# Side-chain variation in a minibinder against a ThiS family protein

A tryptophan on one of the target's strands presents its broad ring to the binder, in a site that also includes leucines, a histidine and a loop bearing a tyrosine and a lysine. The target is a ThiS family protein from Pseudomonadota, and the binder is an 80-residue minibinder that meets it with two helices.

Target sequence: MCSDQAADTVAAGQETIRLQIKLFASLHVYLPAGAERNEVTAEYPAGITPNALLAELGVPREMAHLVLRNGVYIKPGERDQPVLVDGDAFAVWPPVAGG

Starting binder sequence: SVDAFIAAFVRRMKTFFESIVEEYGEEAEKHFEEYGDEIFDVIAEENEERGPQYPSKETRARMKAEWDKAREKAIAKLYQ

This is the structural model for those sequences.
Amino acid sequence: MCSDQAADTVAAGQETIRLQIKLFASLHVYLPAGAERNEVTAEYPAGITPNALLAELGVPREMAHLVLRNGVYIKPGERDQPVLVDGDAFAVWPPVAGG
Amino acid sequence: SVDAFIAAFVRRMKTFFESIVEEYGEEAEKHFEEYGDEIFDVIAEENEERGPQYPSKETRARMKAEWDKAREKAIAKLYQ
């Protein structure tokens, strides 16, 4: 008997998803080229986490205070979970500095 | 129904504000003061984009009223 165990490598996370990226206040400087106002739509690997997305954008972790997925707050402890799906909006606000 | 939608929104906003206050304490107030209206506008716009349920003017006004109440309540809790 040969070994018949197939590797259950999940291929579902290999595609890209489209995300509407919205970066507000001082964070607008992190928007990719082609952004208008505070937003741009771009493609990312399916399964990308909020924290991975921030890293791809170059946003320092400490600069992401309010993070919303489709208007729902993502707690810091949830930002390493693959919660983003195709068509989602991802909005980020920075800390309110004294200036 | 619109009433059921508003009730669910109220529960979400209560959780939203409580989570932000728990995470950031007094800094939460600065966020609500500086960005609060902009955050509401984003939330309302994304609700409109996800589903054309009803004409949104009256519903948006009700949402804003509930948002403002929840924000003031959350800020008031910071001073207790």
């Amino acid at each position: 008997m040969c070994s018949d165990q197939a590797a259950d490598t999940v291929a579902a996370g290999q595609e890209t998803i489209r995300l509407q990226i919205k970066l507000f206040a001082s964070l607008h400087v992190y928007l990719p080229a082609g952004a208008e106002r505070n937003e741009v739509t771009a493609e990312y690997p399916a399964g990308i986490t909020p924290n991975a997305l921030l890293a791809e954008l170059g946003v320092p972790r400490e600069m992401a205070h309010l993070v919303l997925r489709n208007g729902v707050y993502i707690k810091p402890g949830e930002r390493d979970q693959p919660v983003l799906v195709d068509g989602d909006a991802f909005a980020v606000w920075p800390p309110v500095a004294g200036g | 129904s619109v009433d059921a939608f508003i009730a669910a929104f109220v529960r979400r906003m209560k959780t939203f504000f409580e989570s932000i206050v728990e995470e950031y304490g007094e800094e939460a107030e600065k966020h609500f003061e500086e960005y609060g209206d902009e955050i509401f506008d984003v939330i309302a716009e994304e609700n409109e984009e996800r589903g054309p349920q009803y004409p949104s003017k009256e519903t948006r006004a009700r949402m804003k009223a509930e948002w403002d109440k929840a924000r003031e309540k959350a800020i008031a809790k910071l001073y207790q």

All structures and outcomes described here are computed predictions of binding, with no measurement behind them. Each trial introduces one or more mutations into the template, meaning the best design so far, and is compared with it. Numbered positions always refer to the binder.

(1) The mutation E to D at position 23, in helix 1, ranks better. The glutamate only rests against target P76, whereas the shorter aspartate also lies against Y73, hydrogen-bonds to it and forms a salt bridge with K75. The charge is unchanged, so the gain probably comes from a better-placed carboxylate. This variant becomes the template.

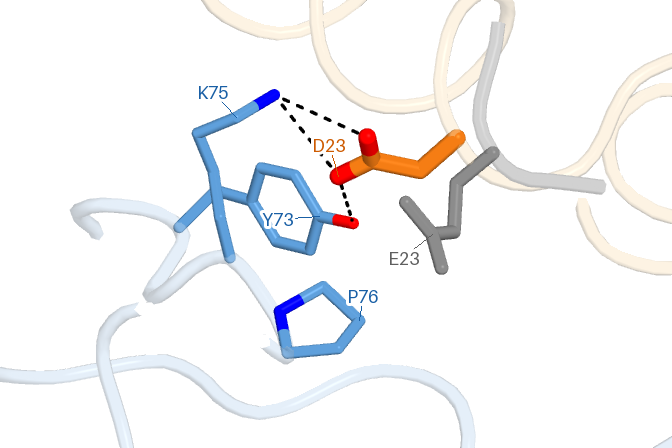
E to D at position 23 beside target Y73, K75 and P76, with the old side chain gray, the new one orange and the target's residues blue. Each close-up shows one of several predicted models, with close polar atoms joined by dashes; only those that persist from model to model count as bonds in the text.

(2) Together, I to V at position 20 and E to V at position 34 come out ahead in the prediction. Each valine keeps its predecessor's target partners: L66 and Y73 for position 20 in helix 1, and V96 for position 34 in helix 2. A nonpolar neighbour may suit V96 better than an acid does, but the two contributions cannot be separated. Both mutations are carried forward.

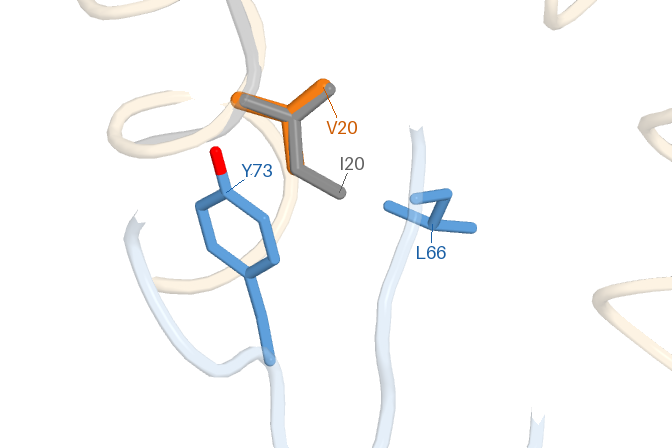
I to V at position 20, with target L66 and Y73.

(3) For S to Q at position 19 with D to V at position 23, the predicted effect is negative. The glutamine, in helix 1, reaches target K75 as well as Y73. The valine touches K75 and P76 but cannot supply the aspartate's hydrogen bond or salt bridge, a plausible source of the decline. The template is retained.

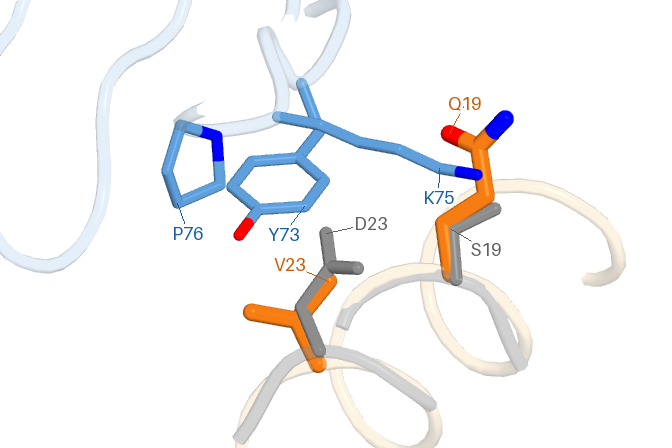
S to Q at position 19 and D to V at position 23, with target Y73, K75 and P76.

(4) A variant combining S to D at position 19, Y to F at position 24, H to F at position 31 and E to D at position 45 ranks about the same and is not adopted. Binder D19 gains a salt bridge to target K75 while binder E22 and D23 lose theirs. Both phenylalanines give up hydrogen bonds to the target backbone but stay against its H65, and position 45 has no lasting contact before or after. Gains and losses may cancel.

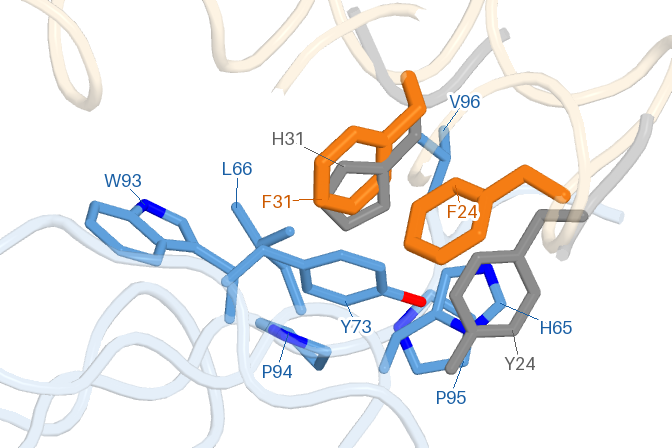
H to F at position 31 and Y to F at position 24, with target residues including H65, L66 and W93.

(5) With S to Y at position 19, Y to Q at position 24, H to M at position 31 and V to F at position 42, the design ranks far lower. Binder Q24 still hydrogen-bonds to target H65, but positions 24 and 31 both lose their rings. In helix 2, the bulky F42 leaves target F24 and spreads toward K22, L68, A89 and A91. Binder D23 also loses its salt bridge, and no single mutation can be blamed.

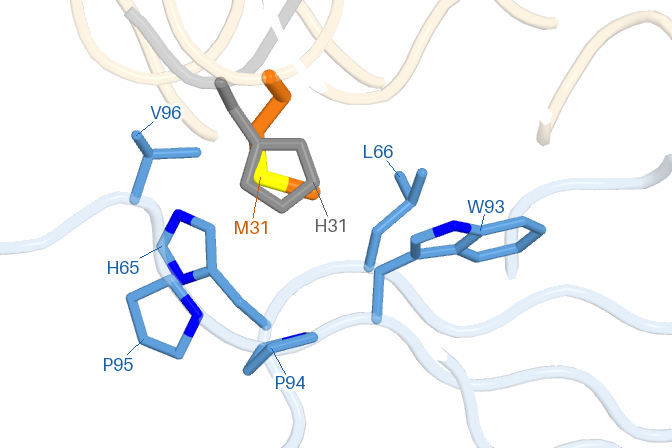
H to M at position 31, with target residues including H65, L66, W93 and V96.

(6) Pairing F to V at position 16 with Y to W at position 35 ranks far worse. In helix 1, the phenylalanine lies against target L66 and Y73, whereas valine only grazes the surface. In helix 2, the tryptophan keeps the tyrosine's partners, although nearby binder H31 parts from target L66 and W93. Either a hollow at position 16 or crowding at position 35 could be responsible.

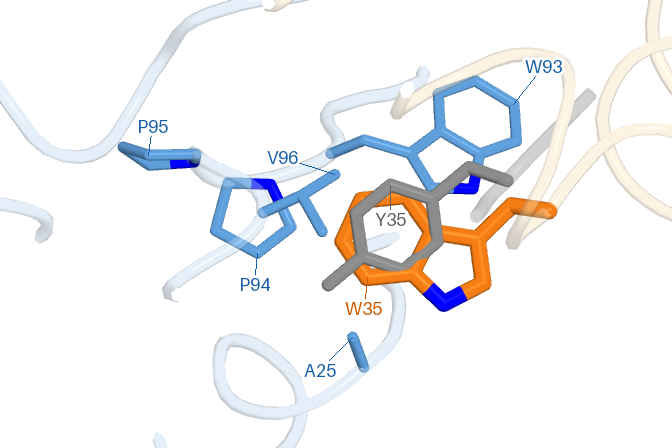
Y to W at position 35, with target A25, W93, P94, P95 and V96.

(7) On its own, S to N at position 19 leaves the ranking essentially unchanged. Both small polar side chains lean on target Y73, and the amide adds no new interaction. The template keeps its serine.

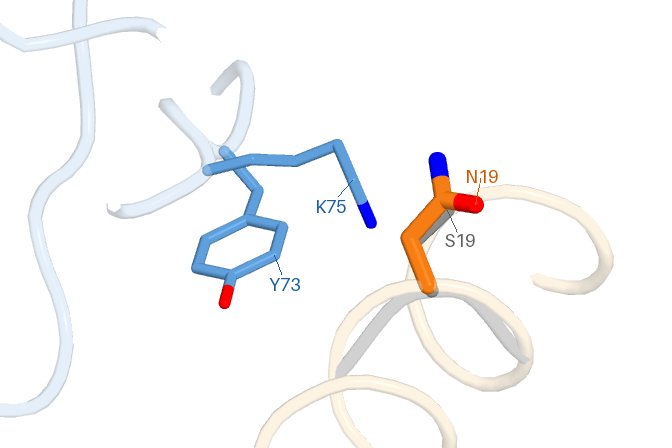
S to N at position 19, with target Y73 and K75.

(8) The predicted effect of E to F at position 38, in helix 2, is strongly negative. The glutamate lies along target F24 and W93 and hydrogen-bonds to the tryptophan. Phenylalanine cannot accept that bond and is bulkier, which may explain the result, but the variant cannot be placed reliably on the target and its contacts are unknown.

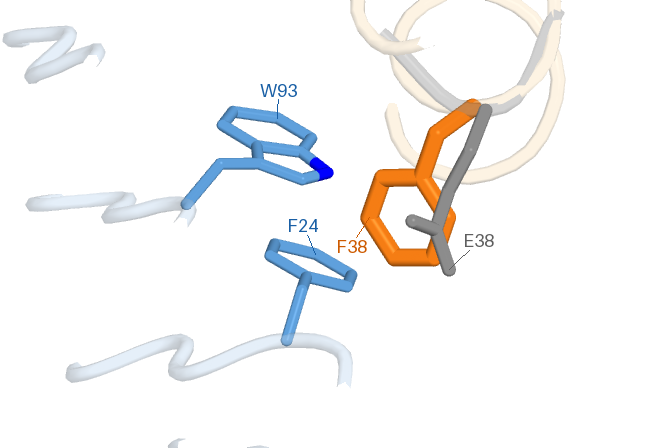
E to F at position 38, laid onto the template's pose, with target F24 and W93.

(9) The combination of V to L at position 20 and E to D at position 46 comes out far behind in the prediction. Leucine keeps target L66 and Y73, though binder H31 loses its contacts with L66 and W93. In helix 2, the shorter acid still meets target N70 but gives up the salt bridge to K22 and the hydrogen bond to the G71 backbone. Either disturbance could matter.

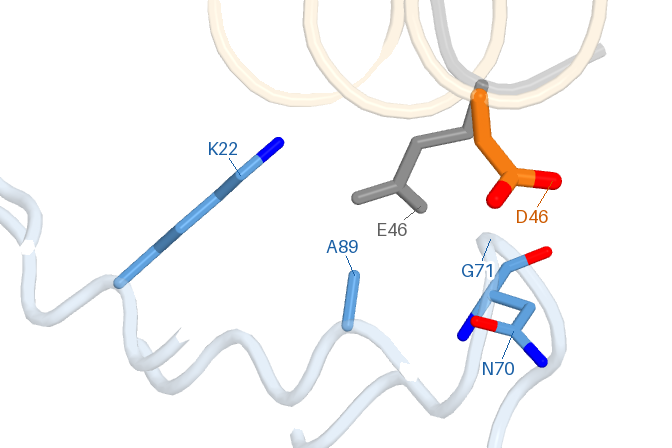
E to D at position 46, with target K22, N70, G71 and A89.

(10) Introducing S to F at position 19, D to Q at position 23, Y to E at position 24 and I to H at position 43 gives a design that ranks far lower. No dependable arrangement of the complex emerges. The mutations remove the charge facing target K75, a ring against H65 and an aliphatic contact with L68, and their separate costs cannot be assigned.

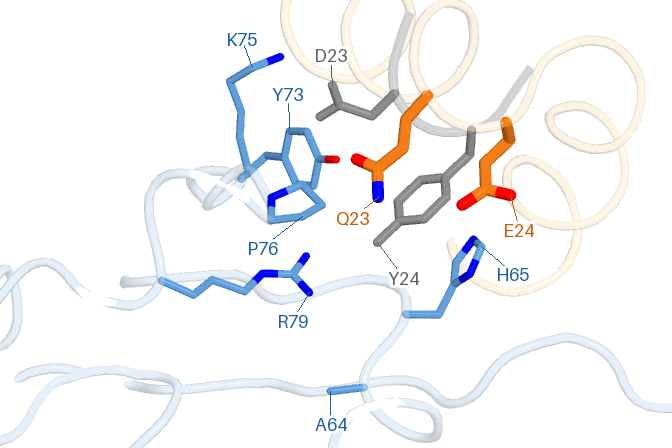
D to Q at position 23 and Y to E at position 24, laid onto the template's pose, with target residues including H65, Y73 and K75.

(11) The mutation Y to W at position 24, in helix 1, ranks roughly level with the template and is not kept. Tryptophan loses the hydrogen bond to the backbone of target H65 but still lies against that residue, while touching P76 and hydrogen-bonding to Y73. Another large ring appears to be an adequate substitute.

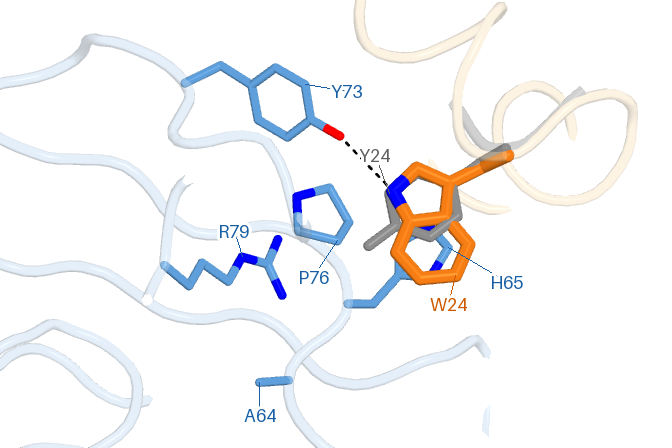
Y to W at position 24, with target residues including H65, Y73 and P76.

(12) The mutation D to W at position 23 ranks far worse. The indole rests on target K75 and P76, but the hydrogen bond to Y73 disappears, as do the salt bridges to K75 from this position and from binder E22. As a single change, it supports the inference that this loop favors a small acid over added nonpolar surface.

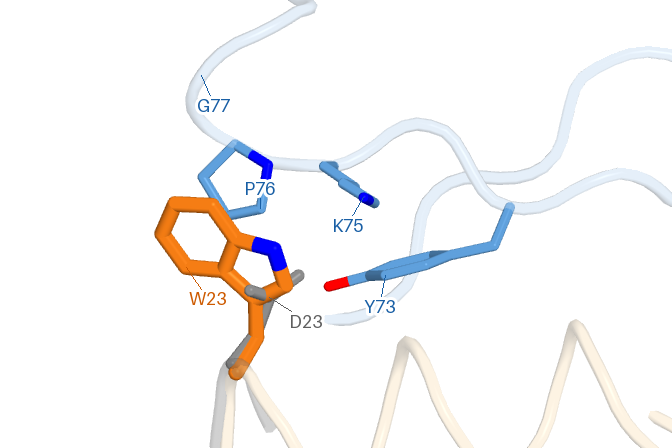
D to W at position 23, with target Y73, K75, P76 and G77.

(13) A variant carrying S to N at position 19, V to Y at position 20, H to F at position 31 and E to K at position 49 ranks higher. Binder Y20 leaves target Y73 to lie against H65 and hydrogen-bond to it, while keeping L66. In helix 2, F31 covers target H65, L66, W93 and V96 without the histidine's bond to the P94 backbone. The backbone of binder N19 bonds to target K75, binder K49 only brushes target Q20, and binder E46 loses its salt bridge and hydrogen bond. The new rings may fit this largely nonpolar patch well, although the trial isolates neither. All four mutations enter the template.

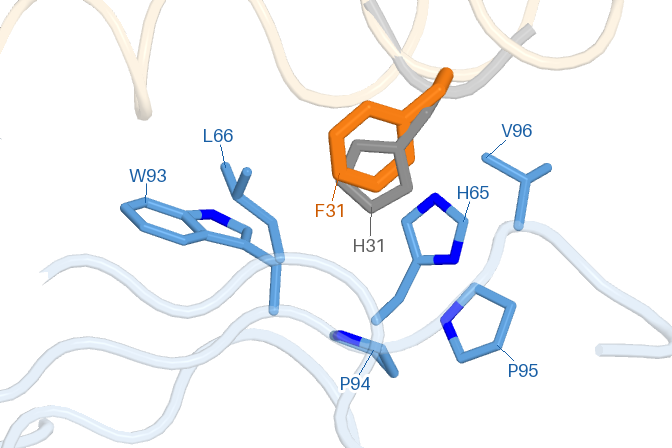
H to F at position 31, with target residues including H65, L66, W93 and V96.

(14) With Y to T at position 24, the design comes out far behind in the prediction. Threonine scarcely reaches target H65 and makes no bond to its backbone, and neighbouring binder D23 loses its salt bridge to target K75. Since the phenylalanine and tryptophan variants hold their rank without that backbone bond, the missing ring is the likelier cause.

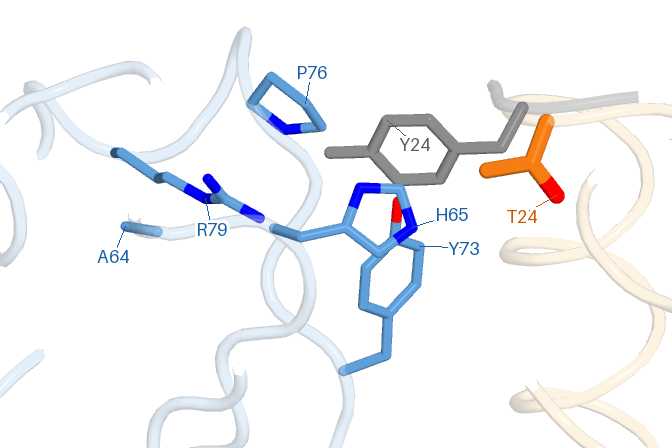
Y to T at position 24, with target residues including H65, Y73 and P76.

(15) Changing Y to I at position 20, which restores the starting residue, ranks lower. Isoleucine touches target Y73 but gives up the tyrosine's packing against H65 and L66 and its hydrogen bond to H65. In this template the tyrosine therefore contributes, probably by reaching the histidine, and it stays.

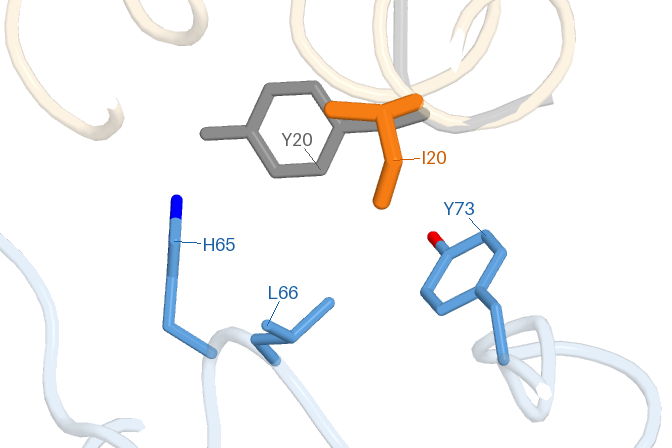
Y to I at position 20, with target H65, L66 and Y73.

(16) For E to A at position 46, the predicted effect is about neutral, and the template stands. Alanine keeps the contact with target N70 and loses that with G71. The glutamate has no salt bridge to target K22 in this template, which may be why trimming it costs so little.

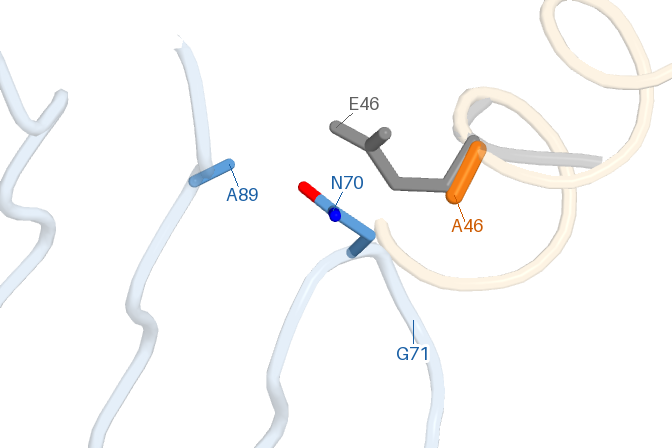
E to A at position 46, with target N70, G71 and A89.

(17) The variant with I to R at position 43, in helix 2, ranks far worse. Arginine gains a hydrogen bond to the backbone of target G71 but abandons the isoleucine's contact with L68, and helix 1 loses some contact with target K75 and P76. A long, charged side chain seems a poor exchange for nonpolar cover over the leucine.

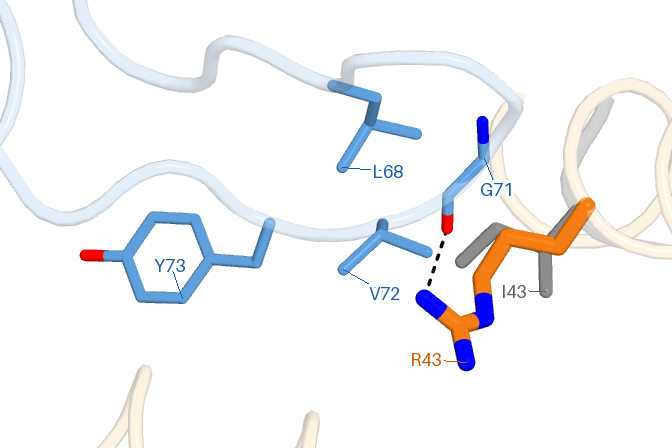
I to R at position 43, with target L68, G71, V72 and Y73.

(18) Together, I to G at position 39 and I to N at position 43 have a strongly negative predicted effect. In the template, I39 lies against target L66 and W93, and I43 against target L68 and G71. The variant's placement is too uncertain to give contacts. Loss of nonpolar packing is a reasonable explanation, and glycine may also destabilize helix 2.

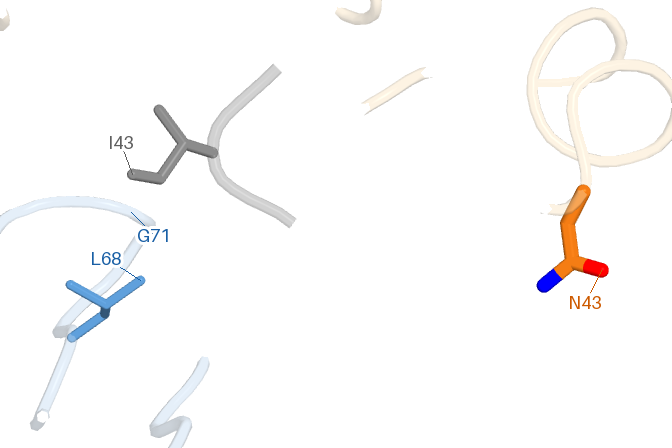
I to N at position 43, laid onto the template's pose, with target L68 and G71.

(19) With E to Y at position 27, in helix 2, the design ranks about the same. The glutamate hardly meets target H65, whereas tyrosine rests on H65 and V96 and hydrogen-bonds to the V96 backbone. These added contacts do not explain the unchanged ranking, and the mutation is not adopted.

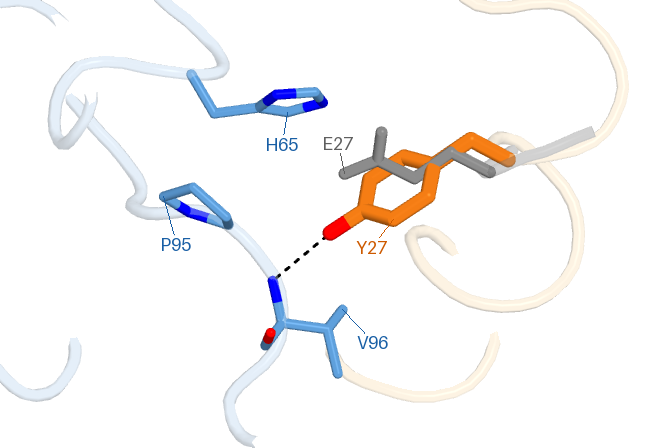
E to Y at position 27, with target H65, P95 and V96.

The best design overall is the template established in trial 13, which ranks far better than the start and has a confidently predicted interface. It differs from the starting binder in carrying N19, Y20, D23, F31, V34 and K49.

Final binder sequence: SVDAFIAAFVRRMKTFFENYVEDYGEEAEKFFEVYGDEIFDVIAEENEKRGPQYPSKETRARMKAEWDKAREKAIAKLYQ

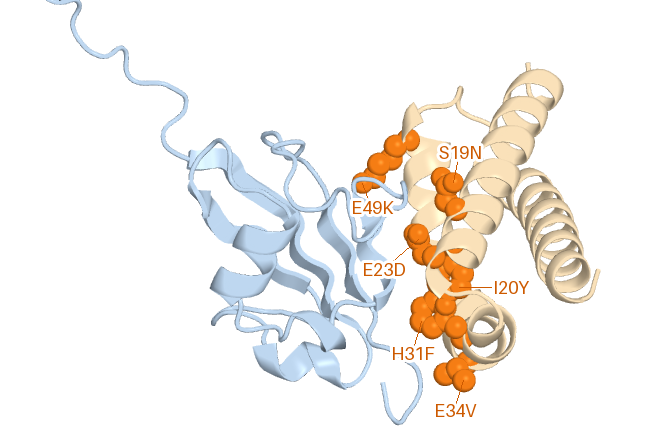
The whole final complex, with the target pale blue, the binder pale orange and the side chains that differ from the start as orange spheres.

The predictions favor a binder that covers target L66, L68 and W93 with nonpolar side chains. Binder F16, F31, Y35, I39, V42 and I43 provide this cover. The evidence is most direct for isoleucine at position 43, since the others change only in combination. Around target H65, the preference is for tyrosine at position 20 and an aromatic ring at position 24.

Two acids complement this packing: aspartate at position 23, facing target Y73 and K75, and glutamate at position 38, hydrogen-bonded to target W93. Positions 19, 27 and 46 appear more permissive, accepting asparagine, tyrosine and alanine respectively with little predicted change. The predictions disfavor a large aromatic in place of either acid, a small residue at position 24, and a charged or polar one at position 43. They also caution, from combined mutations only, against shrinking the side chains at positions 16 and 39.